# Mutating a nanobody against a bacterial HNH endonuclease

A tryptophan on a helix, large and aromatic among many charged neighbours, marks the site studied here on a bacterial HNH endonuclease. The binder is a 119-residue nanobody.

Target sequence: MPKIKAVEKRIWDVEGFDVQFHQNGKDVRGDKQGVPQYGYERAAKNDMTVSEWRDTRFHNSYPGYQVEVLDGDGAFVHGGTKLGTVRDTYEE

Starting nanobody: QVKLQESGGGLVQPGESLTLSCAVSVRVSHLRDIGWYRQAPGKQREMVASIDYLGNTKYLDSVKGRFTVSRDNTKNTVKLQMNSLKPEDTAIYYCNAEKIHRGLEYDYWGQGTQVTVSS

Structure prediction before any mutation:
Amino acid sequence: MPKIKAVEKRIWDVEGFDVQFHQNGKDVRGDKQGVPQYGYERAAKNDMTVSEWRDTRFHNSYPGYQVEVLDGDGAFVHGGTKLGTVRDTYEE
Amino acid sequence: QVKLQESGGGLVQPGESLTLSCAVSVRVSHLRDIGWYRQAPGKQREMVASIDYLGNTKYLDSVKGRFTVSRDNTKNTVKLQMNSLKPEDTAIYYCNAEKIHRGLEYDYWGQGTQVTVSS
């Protein structure tokens, strides 16, 4: 099973936005704890919201963890924001 | 690039206090982690105090209760309040920040500020 840090990179590769896992108010990114690989191969639709992505793809893959979605500046993104808007904050 | 600039170092007597400040070129709230390391001559660099994106702080055991790290998102600064300074606190103090971008981690370091506690 991959480490959380590797899954964060995988989510960037598939979804086009950064995420930070945490659990019970603690940062678990650097842990040796194994989690399932992120199984999706294509980005979620642009009109899905961050909350919808978190409650479906993320929660179904990683029950027991929480996640923050980041914009291109590293700010936390509100749950009502559409994924397309988040992706647009990452400059080439 | 994240740029970091330390200030507030100096020469003090044992038992005195200093406040270190780190000016950050981006919003401090956008960093995954920011804090202070120190390095004395002939010793390895060690973490002194840090604050993560969730607000959790960590401290080197020997400074707990004497040092306090805080951040000010309005001024884009991170401070280290150092009370009850001891000669063993003598070192160059470095500001360090960590940021995630495009799935990768990047570390940034300031130039350091000297703190000397006379014996």

Every structure and every change in binding here is a prediction, not a measurement. Numbering is sequential along each chain, without an antibody scheme. Mutations are always in the nanobody, and each trial builds on, and is compared with, the best design so far.

## Trial 1: R32Y+D52L+Y53H

What follows from changing CDR1 and CDR2 together?

Result: Predicted affinity falls sharply. Originally, R32 forms a salt bridge with target D27, Y53 lies against target Q20, D27 and F76, and D52 only grazes the target. The variant has no reliable pose, so the cause stays unresolved.

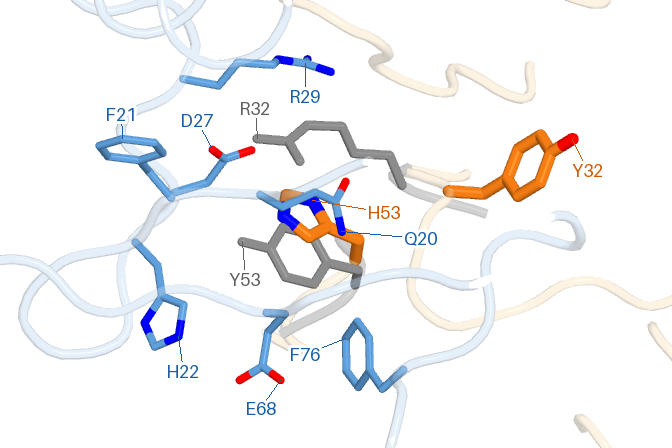
R32Y and Y53H overlaid on the earlier pose near target Q20, D27 and F76, with old side chains gray, new ones orange and target residues blue. Dashes in these pictures mark polar contacts in a single prediction; the text follows the consensus of the predictions, so the two can differ.

## Trial 2: E98Q

What does neutralizing this CDR3 acid do?

Result: The variant outperforms the start in silico, and Q98 is carried forward. E98 pairs with target R29, whereas Q98 holds no lasting contact here. The contacts do not explain the gain, but that salt bridge appears dispensable.

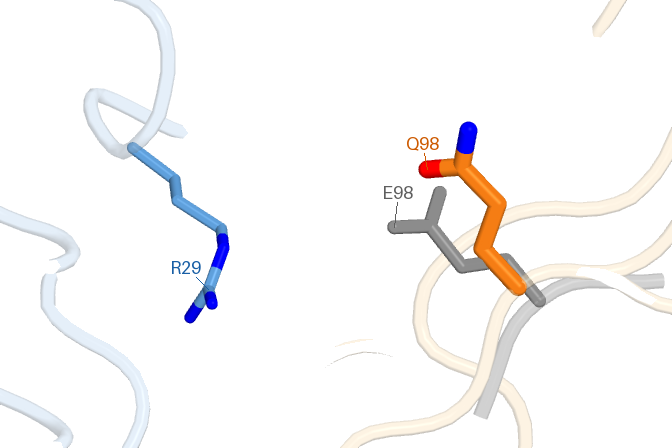
E98Q beside target R29.

## Trial 3: R32K+I100P+R102G

How does a lysine in CDR1 fare alongside proline and glycine in CDR3?

Result: It is far inferior by the score, with no dependable pose. The mutations replace R32's bridge to target D27, I100's packing against target D18 and Q20, and R102's against target W12. Proline also restricts the backbone, which may disturb the loop.

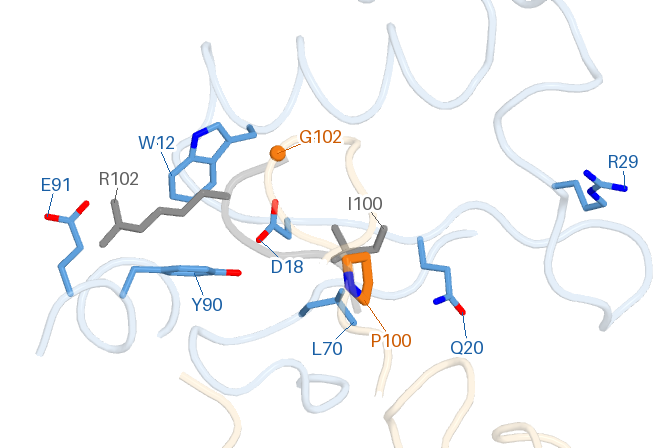
R102G and I100P near target W12, D18 and Q20.

## Trial 4: Y53L+I100Y+H101R

What if CDR2 loses an aromatic ring and CDR3 gains one?

Result: The variant underperforms heavily in silico and cannot be placed with confidence. Leucine may cover target Q20 and F76 less well than Y53, or tyrosine may crowd I100's spot by target D18. H101 has little contact to lose.

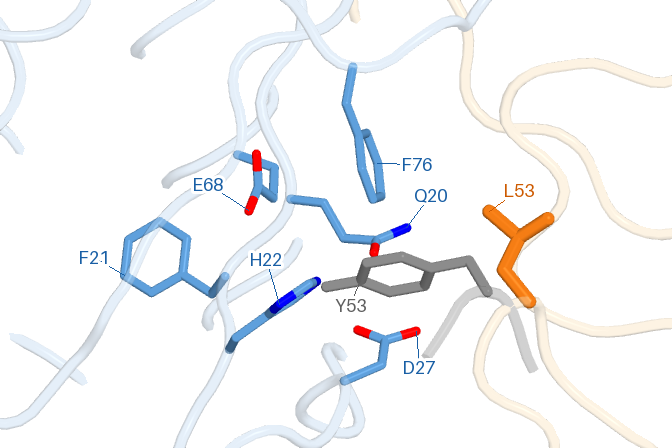
Y53L near target Q20, D27 and F76.

## Trial 5: N56K+I100L+R102G

How does a CDR2 lysine combine with two CDR3 mutations?

Result: Predicted affinity falls steeply. K56 loses N56's hydrogen bond to the backbone of target G25 and sits near target K26, a possible repulsion. L100 trades target Q20 and R29 for L70. G102 keeps the backbone bond to target D18 but gives up packing on target W12.

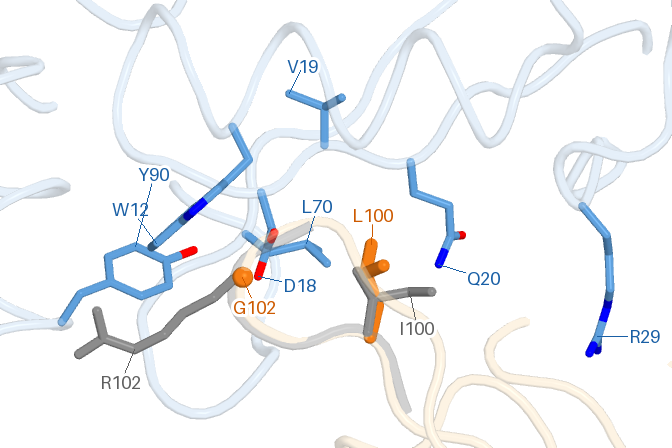
R102G and I100L near target W12, D18 and L70.

## Trial 6: Y53F+I100K+R102G

What happens when CDR2 sheds a hydroxyl and CDR3's positive charge moves?

Result: Predicted affinity rises, and all three mutations are kept. F53 loses the hydrogen bond to target F21's backbone but adds packing against target H22. K100 lies along target D18, Q20 and L70 and forms a salt bridge with target E8. G102's backbone bonds to target W12 and D18, and nanobody D33 now pairs with target R29. Lysine's greasy stem and charged tip suit this spot, though no mutation can claim the gain alone.

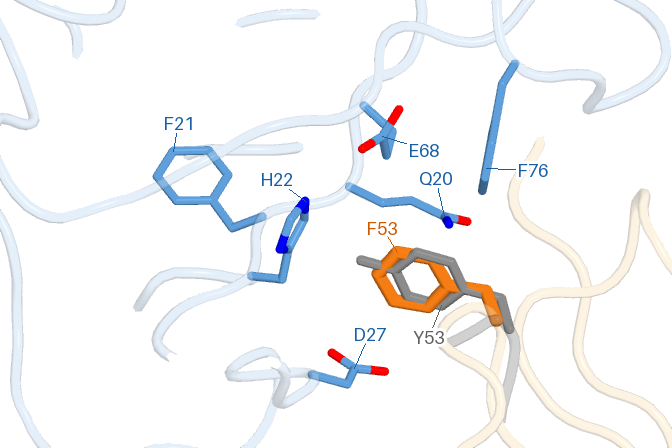
Y53F near target Q20, H22 and F76.

## Trial 7: D33Y+D52N+K100L

What comes of removing a charge from each CDR?

Result: The variant is much inferior by the score. Y33 swaps the salt bridge with target R29 for contact with target D27, and N52 remains marginal. L100 loses target E8 and L70, plausibly part of the cost.

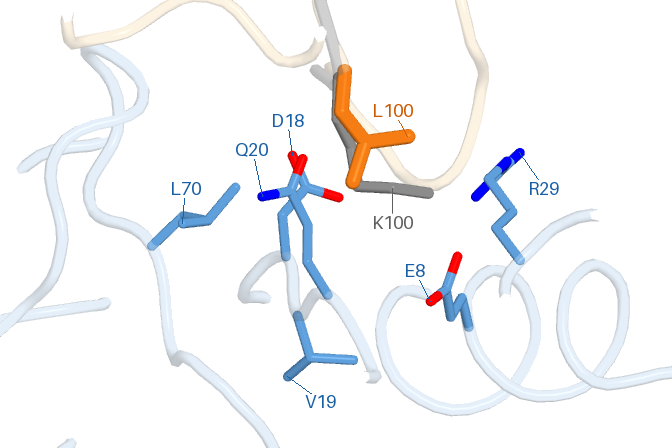
K100L near target E8, D18 and L70.

## Trial 8: L104I

Does moving a side-chain branch in CDR3 matter?

Result: Predicted affinity is about unchanged, and L104 stays. Leucine rests against target K9 while isoleucine merely brushes it, suggesting that this contact contributes little.

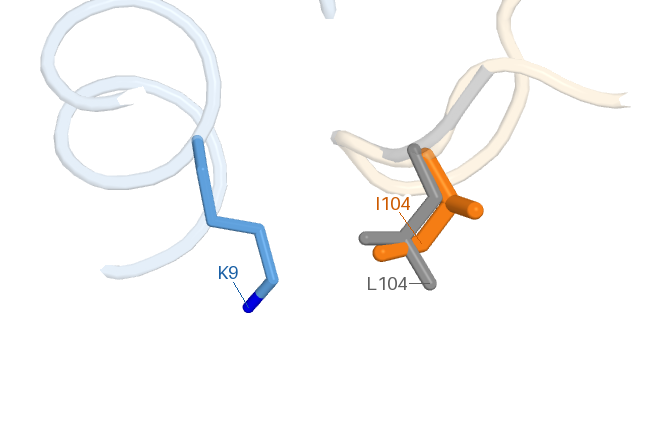
L104I beside target K9.

## Trial 9: S29P+F53L+G103L

How do a proline and two leucines fare across the three CDRs?

Result: They underperform by a wide margin in silico, and the pose is uncertain. Nanobody S29 is peripheral, but F53 packs broadly and G103's backbone bonds to target D18. Losing the ring or crowding that bond could each be responsible.

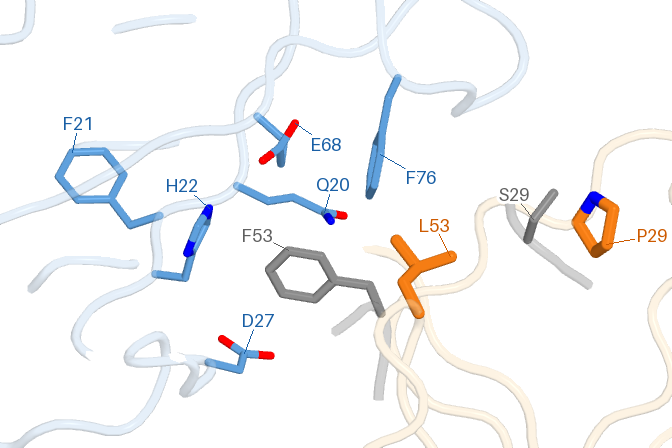
F53L and S29P overlaid on the earlier pose, with target Q20, H22 and F76.

## Trial 10: S29D+F53Y+G102R

What if two starting residues return, together with a CDR1 acid?

Result: The variant is roughly level by the score and is not adopted. Nanobody D29 makes no stable contact, Y53 regains its bond to target F21, and R102 packs against target W12 again. Both reversions seem tolerable, which hints that K100 matters in trial 6.

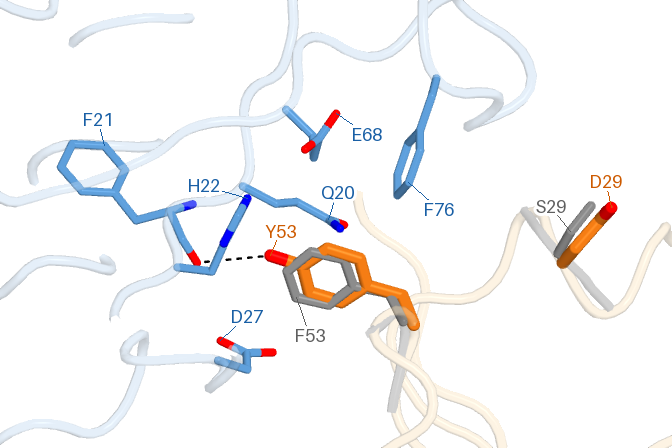
F53Y and S29D, with target Q20, F21 and F76.

## Trial 11: R32Q+D33Y+K99N

What does replacing three charged residues in CDR1 and CDR3 do?

Result: Predicted affinity falls a long way, and no trustworthy pose emerges. In the best design so far, R32 bridges target E8 and D27, D33 pairs with target R29, and K99 bonds to the backbone of target D73. Neutral replacements cannot form those salt bridges.

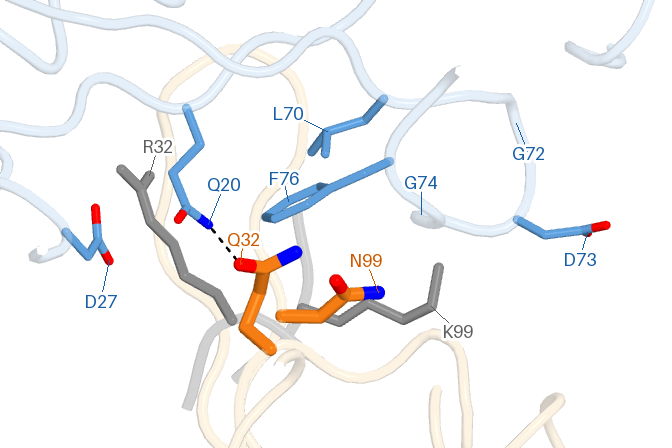
R32Q and K99N near target Q20, D27 and D73.

## Trial 12: R32E+N56Y+K100W

How does a charge reversal combine with two new aromatics?

Result: The combination is far inferior by the score, with no settled pose. R32 and K100 both pair with target E8. Glutamate would likely repel it, and tryptophan offers bulk without charge. Y56 also replaces the residue bonded to target G25.

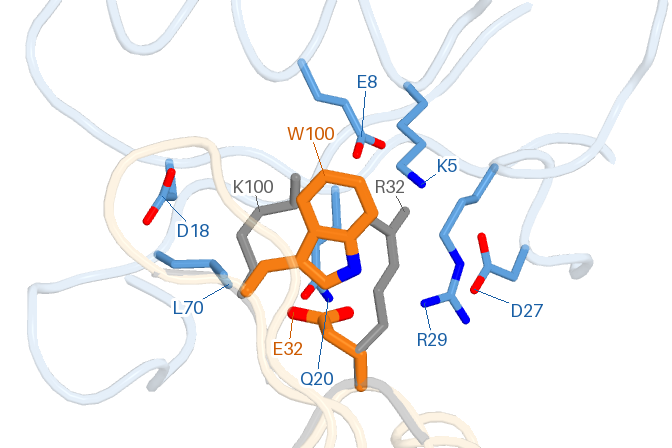
K100W and R32E overlaid on the earlier pose near target E8, D18 and D27.

## Trial 13: I34L

What does a conservative swap in CDR1 do?

Result: It underperforms in silico. Neither side chain contacts the target consistently, so the contacts offer no explanation. Isoleucine may better support the nanobody's own fold.

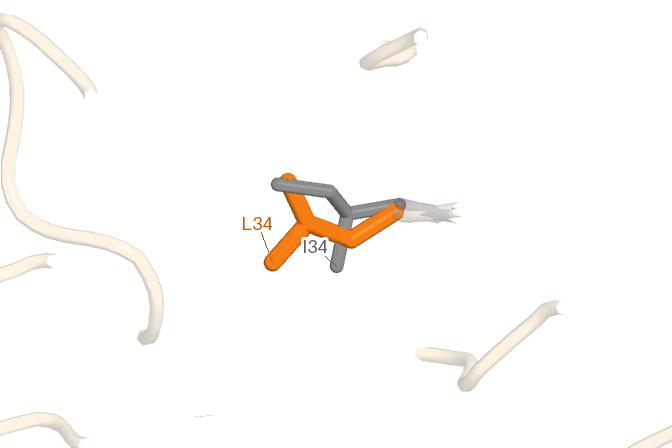
I34L, with no target residue close enough to draw.

## Trial 14: D33Y

What does this CDR1 mutation do alone?

Result: Predicted affinity falls markedly. Y33 finds no lasting partner, and target R29 loses its contacts with nanobody positions 32, 33 and 98. Either the lost charge or the added bulk could be the cause, and this mutation might account for much of the drop in trials 7 and 11.

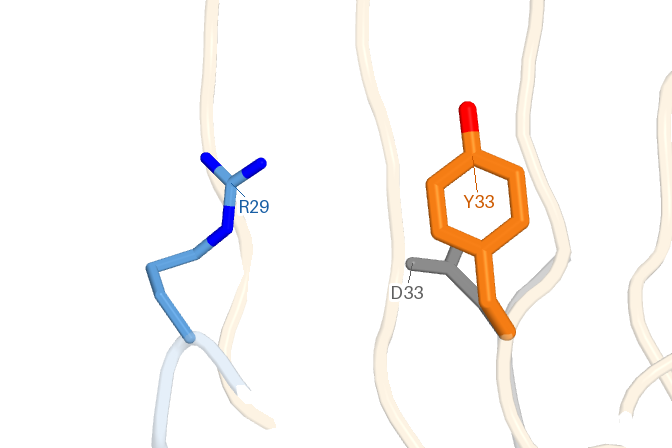
D33Y beside target R29.

## Trial 15: D52F+G102S+G103D

What if both CDR3 glycines gain side chains and CDR2 gains a ring?

Result: The variant greatly underperforms in silico and lacks a credible pose. Both glycines bond through their backbones to target D18, which D103 might repel. F52 also adds bulk where D52 skims target D27.

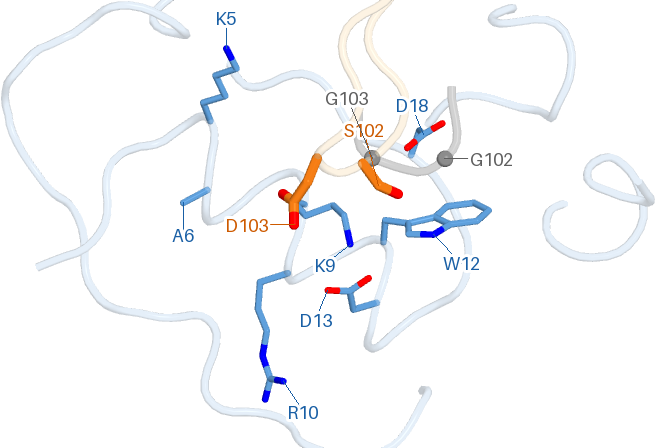
G102S and G103D overlaid on the earlier pose near target K9, W12 and D18.

## Trial 16: L54I+K100D+E105L

How does a CDR2 isomer swap fare with two CDR3 charge changes?

Result: It is greatly inferior by the score, and its placement is unclear. L54's packing against target H22, G25 and K26 is at stake, as is E105's bridge to target R29. D100 would put an acid between target E8 and D18, a likely repulsion.

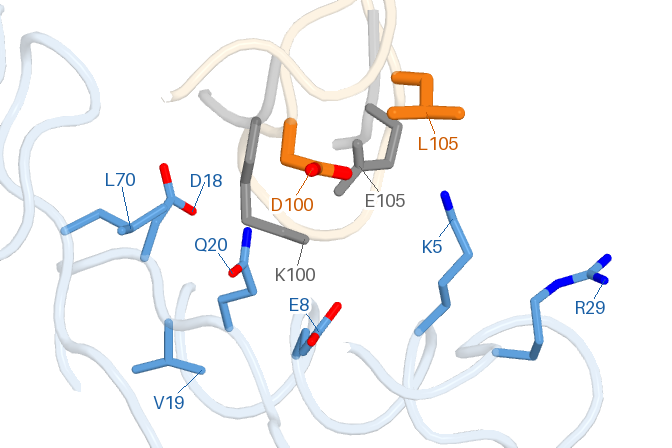
K100D and E105L near target E8, D18 and R29.

## Trial 17: N56A+L104I+E105D

What comes of shortening two side chains and rebranching a third?

Result: This variant outperforms the best design so far in silico, and all three mutations are kept. A56 trades the bond to target G25 for packing against target K26, and I104 rests on target K9. D105 remains near target E8 but, like D33, no longer pairs with target R29. Meanwhile, D52 bonds to the backbone of target D27 and F53 reaches target E68. Closer seating of CDR2 may explain the gain.

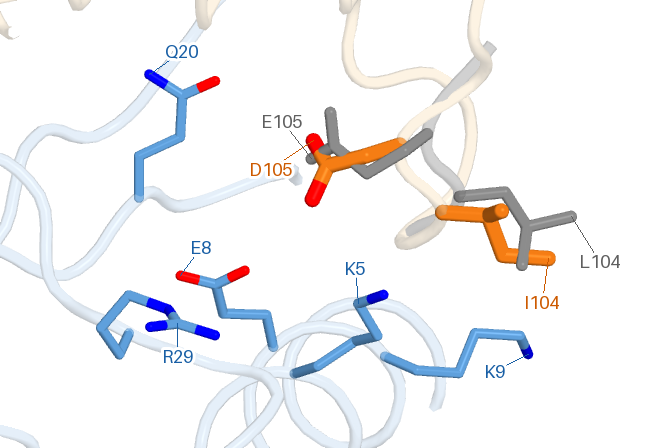
E105D and L104I near target E8, K9 and R29.

## Trial 18: G102A

What does one added methyl group in CDR3 do?

Result: Predicted affinity falls sharply. A102 keeps the backbone bond to target D18 and touches target W12, but the pose shifts and nanobody H30 loses target D73 and G74. Size alone seems an unlikely cause, since arginine is tolerated here in other backgrounds.

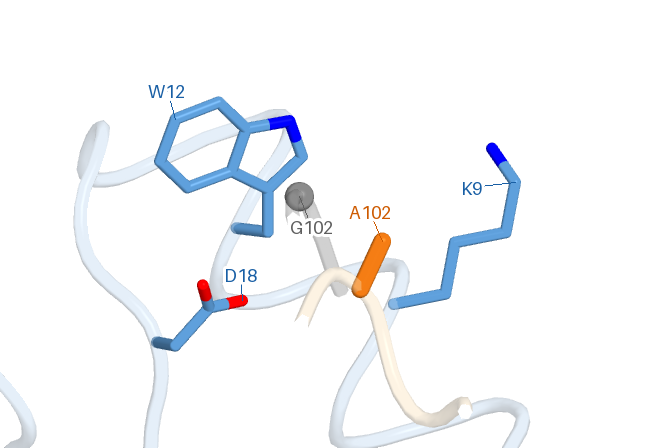
G102A near target K9, W12 and D18.

## Trial 19: F53W+L54I+K99Y

How do two larger aromatics fare with an isoleucine in CDR2?

Result: The variant is far inferior by the score. Y99 keeps the bond to target D73, but W53 retains only target H22 and F76, and I54 loses steady contact. Nanobody D52 and A56 also lose their partners, suggesting that the new shapes unseat CDR2.

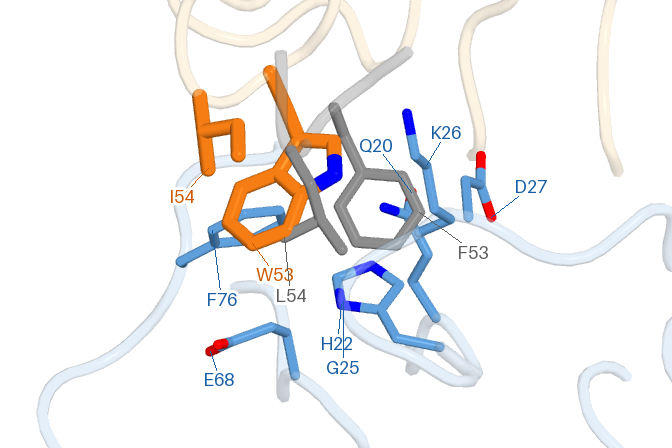
F53W and L54I near target H22, K26 and F76.

## The final design

The best design is that of trial 17, carrying Y53F+N56A+E98Q+I100K+R102G+L104I+E105D. It far outperforms the start in silico, and its interface is predicted with confidence.

Final nanobody: QVKLQESGGGLVQPGESLTLSCAVSVRVSHLRDIGWYRQAPGKQREMVASIDFLGATKYLDSVKGRFTVSRDNTKNTVKLQMNSLKPEDTAIYYCNAQKKHGGIDYDYWGQGTQVTVSS

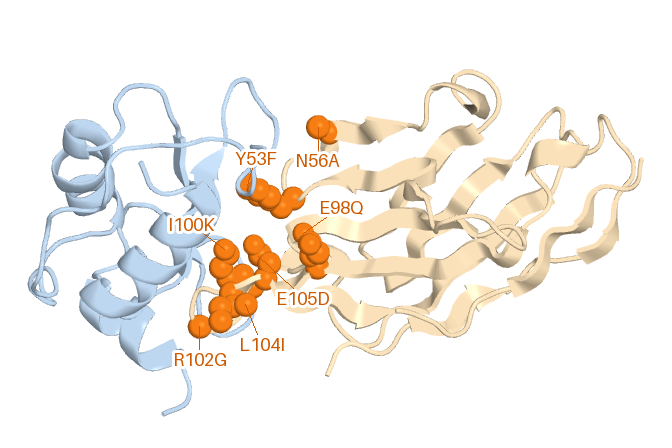
The final complex, with the target pale blue, the nanobody pale orange and side chains that differ from the start as orange spheres.

## What this target wants

The predictions favor positive side chains facing target E8 and D27: arginine at nanobody position 32 and lysine at 100. They favor phenylalanine or tyrosine at 53, over target Q20 and F76, with leucine at 54 and a small residue at 56 beside target K26. In CDR3, the favored glycines at 102 and 103 present their backbones to target D18, though arginine also serves at 102. Nanobody H30 and K99 hold the target loop at D73, while salt bridges to target R29 appear optional.

The clearest things to avoid, each tested alone, are D33Y, G102A and, less severely, I34L. Acids at 32, 100 or 103 and leucine or tryptophan at 53 also look unfavorable in the predictions, but that evidence comes only from combined mutations.